Scientist: The target is a K channel tetramerization domain-containing protein from Bilateria: MSEERSMVNVLVNVCRFSTSRNTLLWDKSSFFSVLLSGRIPSCKDEEGAYFIDRDPTVFAFILNYLRTGELNLVGIDPVTLKNEAQFYGLDSLGF

The starting antibody Fv, numbered sequentially along each chain, is: VH: QVQLQQPGAELVKPGASVKLSCKASGYTFTNYNMHWVKQRPGRGLEWIGRINTRLGVAAYNEKFKSKATLQVDKPSSTAYMQLSSLTSEDSAVYYCARSSINSGGAMDYWGQGTTLTVSS VL: QAVVTQESALTTSPGETVTLTCRSSTGTVKELRWANWVQEKPDHLFTGLIGGTNNRLPGVPARFSGSLIGDKAALTITGGQTEDEAIYFCALRIRDLTVFGGGTKLTVL

All structures and binding effects here are computed, not measured.

In CDR-H1, heavy Asn33 hydrogen-bonds to target Asp91. Would you expect Asn33Arg to help engagement?

Colleague: No, it should hinder it greatly. Arginine forms a salt bridge with Asp91, but light Arg93 loses its own, and contacts with target Ser30 and Glu70 disappear. Another arginine probably crowds an aspartate that already has two.

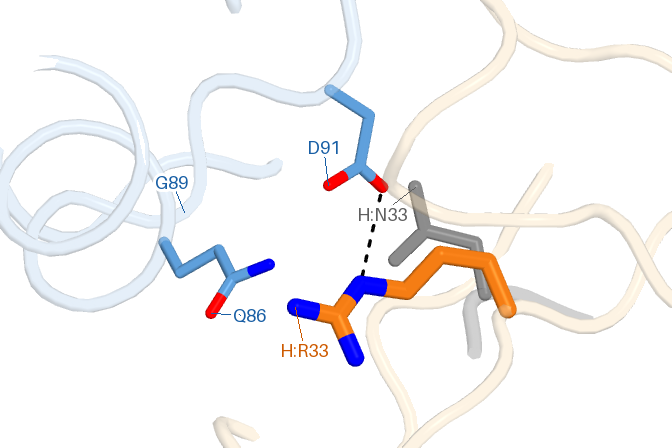
Heavy Asn33Arg near target Asp91, with the old side chain gray, the new one orange and target residues blue. Here and below, any dashes link polar atoms that lie close in one sampled model; a bond that most other predictions lack is treated as absent in the text.

Scientist: Light Trp34, in CDR-L1, rests against target Ser92. What affinity change is expected for Trp34Phe?

Colleague: A predicted decrease. Phenylalanine still touches Ser92, and heavy Asn102 gains a backbone hydrogen bond to target Asp91, so the contacts don't explain it. Perhaps the larger ring fills the space better.

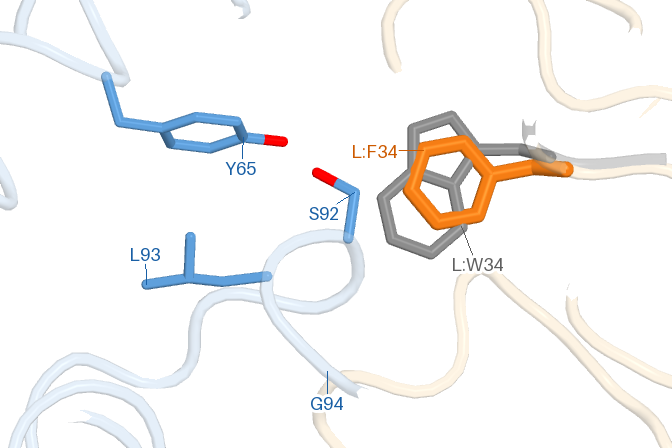
Light Trp34Phe with target Tyr65, Ser92 and Leu93.

Scientist: Heavy Val57, in CDR-H2, lies against target Ser29 and Val34. Is Val57Ile a gain-of-binding mutant?

Colleague: No, a large loss is predicted, and the complex has no reliable arrangement. There may be too little room for even one more carbon.

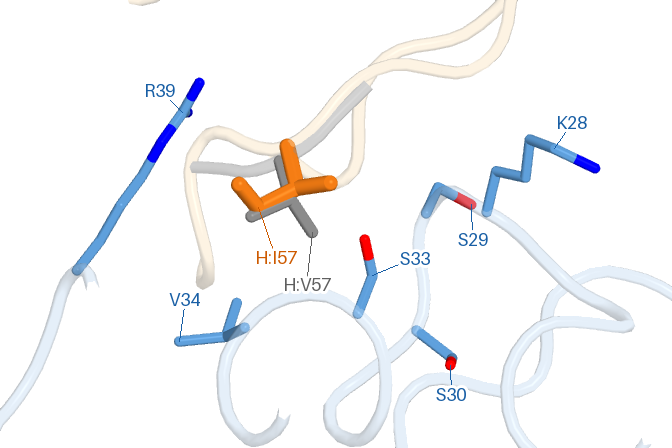
Heavy Val57Ile with target Ser29, Ser33 and Val34.

Scientist: Light Arg95, in CDR-L3, leans on target Trp26, close to the similarly charged target Lys28. Could Arg95Tyr weaken the interaction?

Colleague: Yes, it likely weakens it severely. Despite removing that like charge, the mutant finds no convincing placement. Arginine may lie against the tryptophan in a way that stiffer tyrosine cannot.

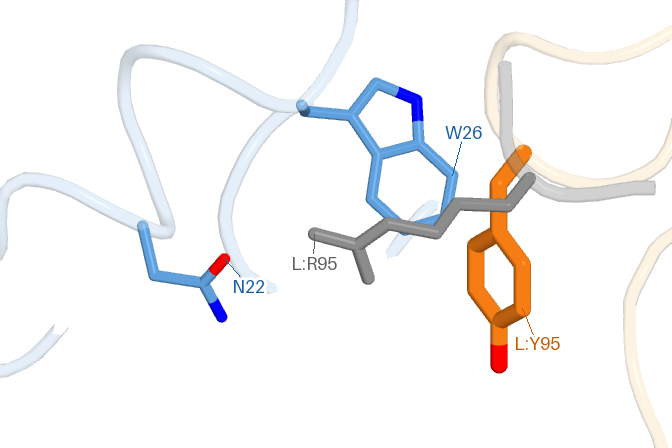
Light Arg95Tyr, laid onto the earlier design's pose, with target Asn22 and Trp26.

Scientist: Heavy Gly104, in CDR-H3, makes a backbone-to-backbone hydrogen bond with target Asp91. How would you rate Gly104Arg?

Colleague: Beneficial, by the prediction, so this becomes the working design. The backbone bond gives way to packing against target Gly94. A long side chain probably covers surface that glycine cannot reach.

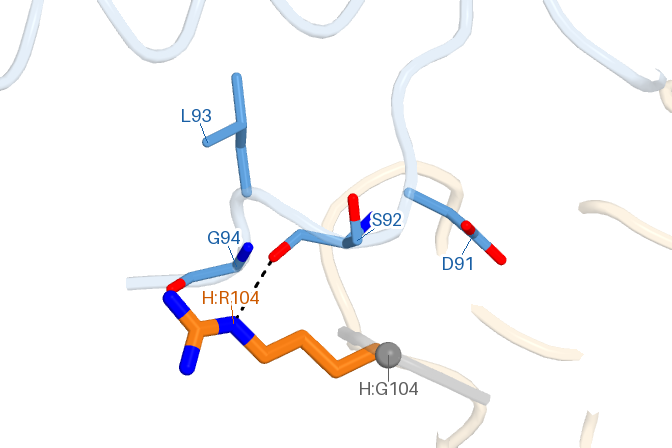
Heavy Gly104Arg with target Asp91, Ser92 and Gly94.

Scientist: Heavy Leu55, in CDR-H2, nestles against target Ser30 and Phe31. Is Leu55Met an upgrade?

Colleague: No, a steep predicted downgrade, with no trustworthy binding position. Methionine is also hydrophobic, so leucine's branched shape may be what matters.

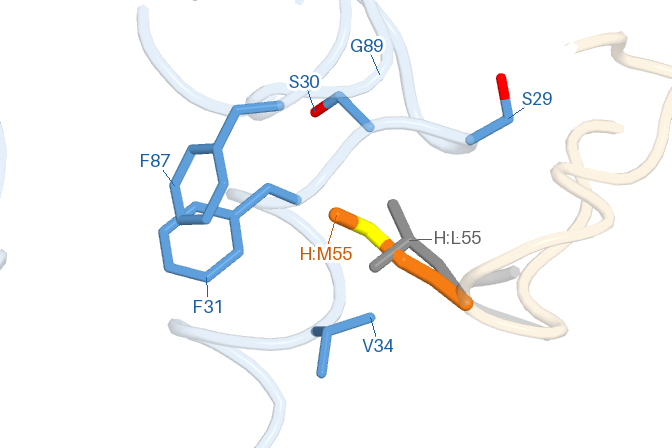
Heavy Leu55Met with target Ser30, Phe31 and Val34.

Scientist: Would you expect heavy Leu55Ala, at that same contact with Ser30 and Phe31, to help engagement?

Colleague: No, it should hinder it badly, and again the model cannot place the antibody with confidence. Alanine presumably leaves a gap, which supports a need for both leucine's bulk and its shape.

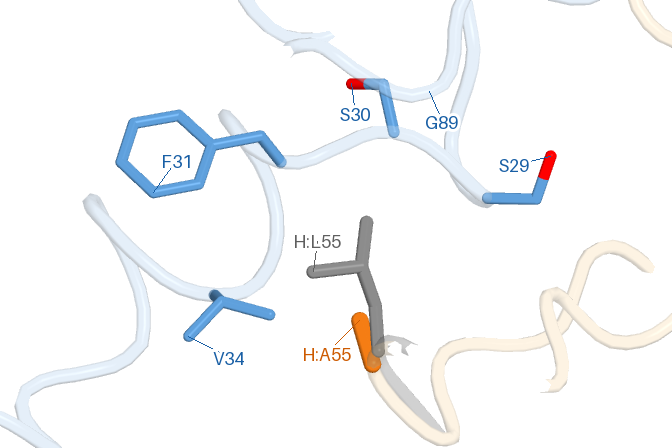
Heavy Leu55Ala, laid onto the earlier design's pose, with target Ser30 and Phe31.

Scientist: Light Asp96, in CDR-L3, touches target Asp27 despite their like charges, and hydrogen-bonds to the backbone of target Lys28. What affinity change is expected for Asp96Arg?

Colleague: A large predicted decrease, with no dependable pose. Opposite charges look attractive, but arginine's side chain cannot accept a hydrogen bond from the backbone as aspartate's can, and that may count for more.

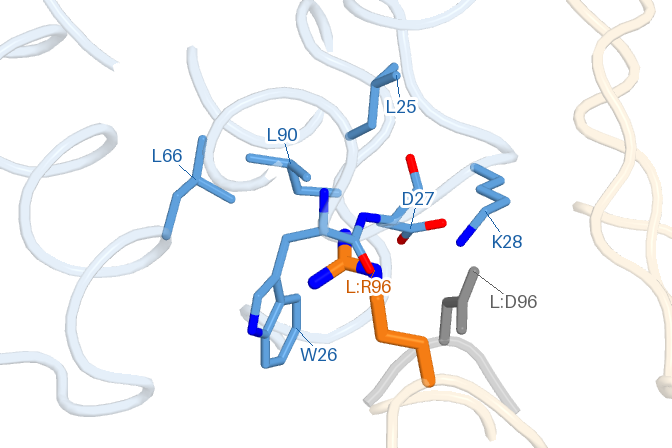
Light Asp96Arg, laid onto the earlier design's pose, with target Trp26, Asp27 and Lys28.

Scientist: Light Asp96Ser puts a small, neutral group beside that same Asp27 and Lys28. Should it be considered a gain of binding?

Colleague: No, it is predicted to lose heavily, and its placement is also uncertain. Since neither reversing nor removing the charge works, the carboxylate's hold on the backbone probably outweighs the repulsion.

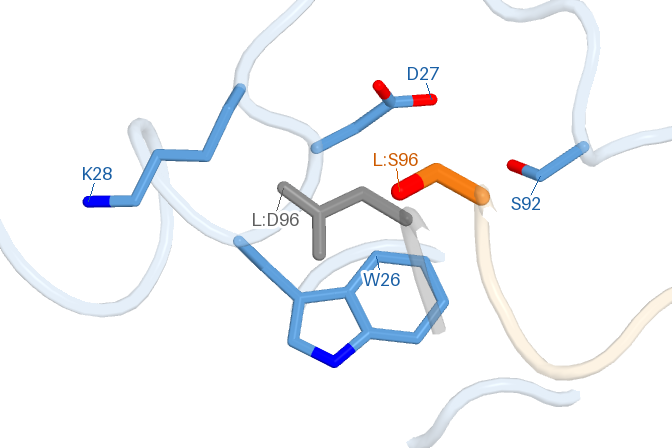
Light Asp96Ser with target Trp26, Asp27 and Lys28.

Scientist: In the working design, heavy Val57 touches target Ser29, Ser33 and Val34. Could Val57Trp weaken the interaction?

Colleague: Yes, a drastic weakening is expected, and no credible complex emerges. Together with isoleucine, this suggests a tight space that rejects added bulk.

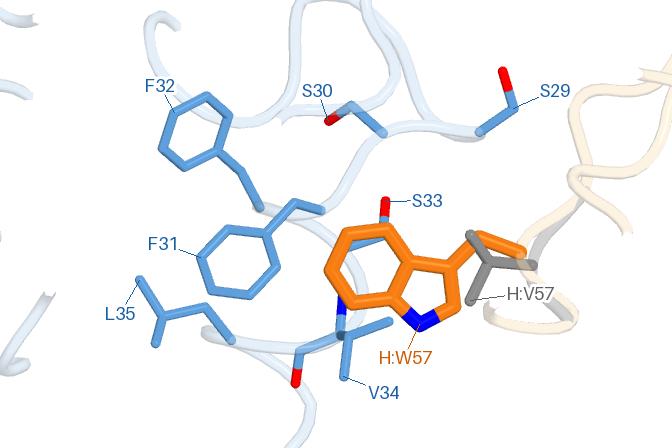
Heavy Val57Trp, laid onto the earlier design's pose, with target Ser29, Ser33 and Val34.

Scientist: Light Arg95 still rests on target Trp26. How would you rate Arg95Tyr now that heavy Arg104 is present?

Colleague: Very harmful, most likely, again without a settled pose. The preference for arginine here seems to hold in both backgrounds.

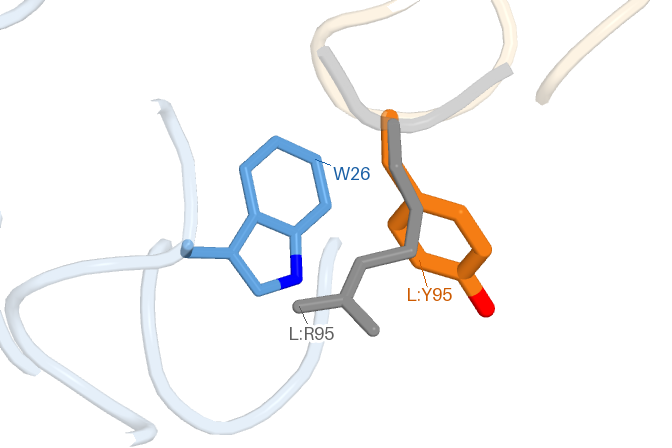
Light Arg95Tyr, laid onto the earlier design's pose, with target Trp26.

Scientist: Light Arg93, in CDR-L3, forms salt bridges with target Asp27 and Asp91. Is Arg93Phe an upgrade?

Colleague: No, a predicted downgrade. The ring lies against target Asp91 and Ser92. Heavy Asn102 and Ser103 gain backbone hydrogen bonds to Asp91 and heavy Ala59 meets target Lys28, but heavy Asn33 loses its bond. These gains apparently cannot replace a positive charge between two acids.

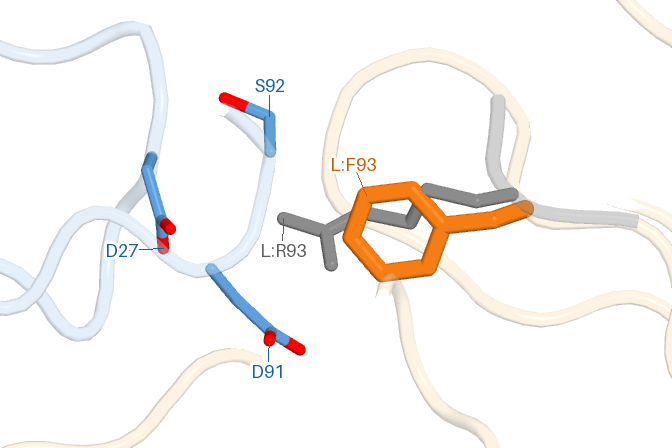
Light Arg93Phe with target Asp27, Asp91 and Ser92.

Scientist: Heavy Arg54, in CDR-H2, hydrogen-bonds to the backbones of target Gln86 and Phe87 and packs against the latter. Would you expect Arg54His to help engagement?

Colleague: No, it should hinder it markedly. Histidine keeps no stable contact, although heavy Ala59 picks up target Lys28. It is probably too short to reach the backbone carbonyls at this helix end.

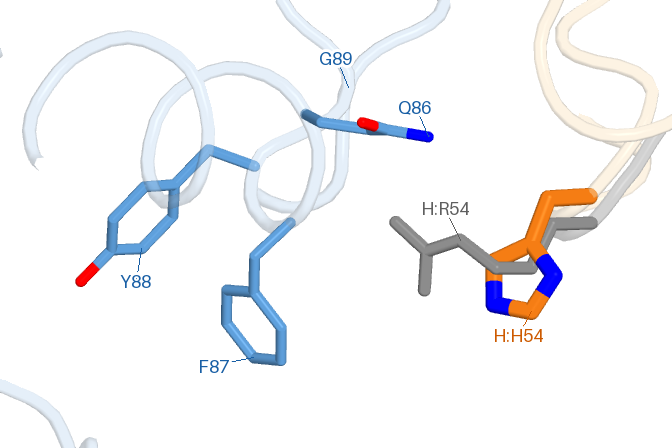
Heavy Arg54His with target Gln86, Phe87 and Tyr88.

Scientist: Heavy Arg50, in CDR-H2, forms salt bridges with target Asp27 and Asp91 and hydrogen-bonds to target Ser29. What affinity change is expected for Arg50Asn?

Colleague: None to speak of in the prediction, so the working design keeps arginine. Asparagine retains the Ser29 bond, and heavy Ala59 meets target Lys28. Both salt bridges go, as does that between light Arg93 and Asp27. The contacts don't explain why this costs so little.

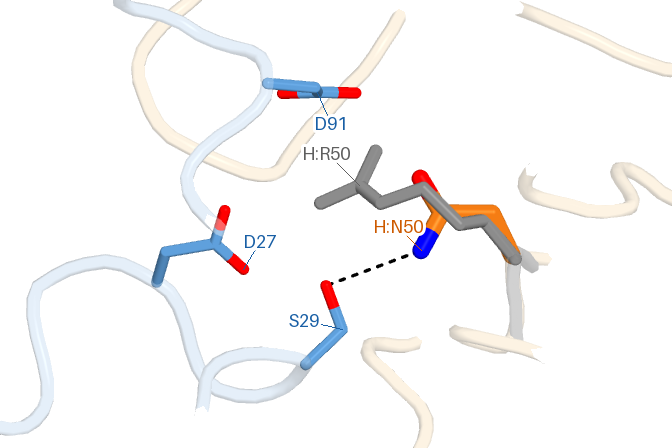
Heavy Arg50Asn with target Asp27, Ser29 and Asp91.

Scientist: Heavy Arg104 lies against target Gly94. Is Arg104Leu a gain-of-binding mutant?

Colleague: No, it is predicted to lose binding. The antibody sits differently, with leucine against target Pro78 and Lys82. Arginine's reach or polar tip may matter more than simply having a side chain here.

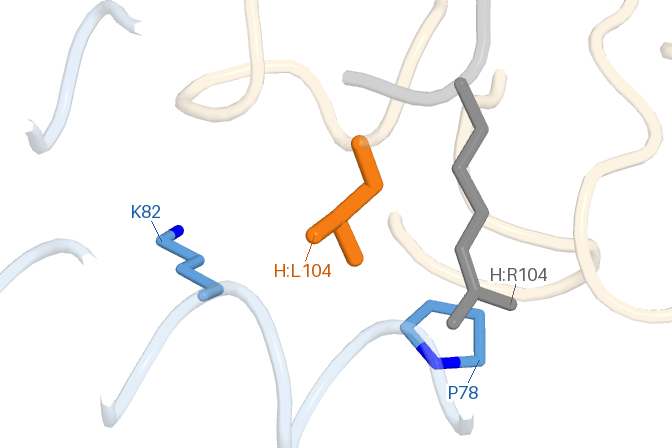
Heavy Arg104Leu with target Pro78 and Lys82, the old binder laid onto the new pose.

Scientist: Heavy Val57 remains against target Ser29, Ser33 and Val34. Could Val57Ala weaken the interaction?

Colleague: Unlikely; it is predicted to strengthen it, and it joins the working design. Alanine touches only Ser29, and heavy Arg50 loses its salt bridge to target Asp91. Given that both larger residues fare poorly, even valine may be a little cramped.

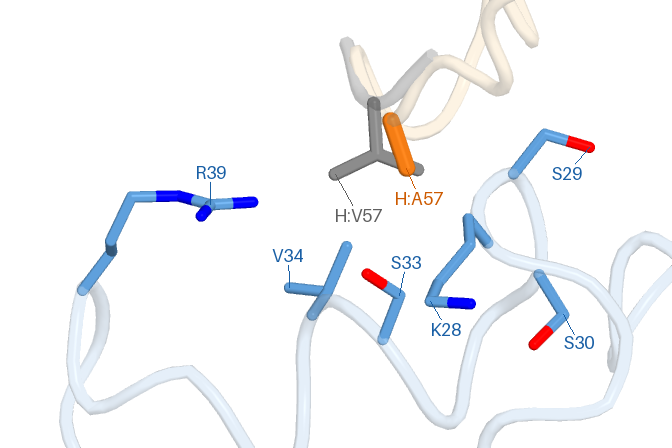
Heavy Val57Ala with target Ser29, Ser33 and Val34.

Scientist: Which design comes out best overall?

Colleague: Heavy Val57Ala/Gly104Arg, with the light chain unchanged. It is predicted to bind far better than the start, though confidence in its interface is only moderate. Its sequence is: VH: QVQLQQPGAELVKPGASVKLSCKASGYTFTNYNMHWVKQRPGRGLEWIGRINTRLGAAAYNEKFKSKATLQVDKPSSTAYMQLSSLTSEDSAVYYCARSSINSRGAMDYWGQGTTLTVSS VL: QAVVTQESALTTSPGETVTLTCRSSTGTVKELRWANWVQEKPDHLFTGLIGGTNNRLPGVPARFSGSLIGDKAALTITGGQTEDEAIYFCALRIRDLTVFGGGTKLTVL

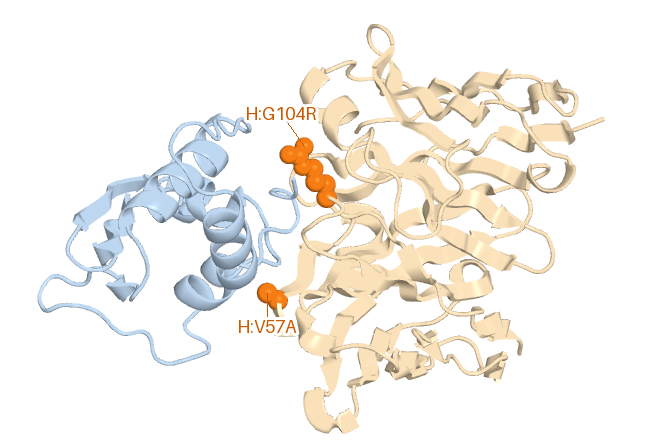
The final complex, with the target pale blue, the binder pale orange and side chains that differ from the start as orange spheres.

Scientist: What does this target want from a binder?

Colleague: Around target Asp27 and Asp91, the predictions favor a positive charge at light 93 and a compact hydrogen-bonding asparagine at heavy 33. Heavy 50 accepts arginine or asparagine, both bonding to target Ser29.

Along target Trp26 to Phe31, they favor light Arg95 against the tryptophan, light Asp96 bonded to the Lys28 backbone, branched heavy Leu55 against Ser30 and Phe31, and a small alanine at heavy 57.

Elsewhere they favor long, hydrogen-bond-donating arginines: heavy Arg54 for the backbones of target Gln86 and Phe87, and heavy Arg104, which in the final model bonds to the backbone of target Gly94. Against target Ser92, tryptophan is preferred to phenylalanine at light 34.

The modelled results argue against adding bulk at heavy 57, crowding Asp91 with another arginine, trading these key arginines for rings, or replacing light Asp96 merely because it sits near a like charge.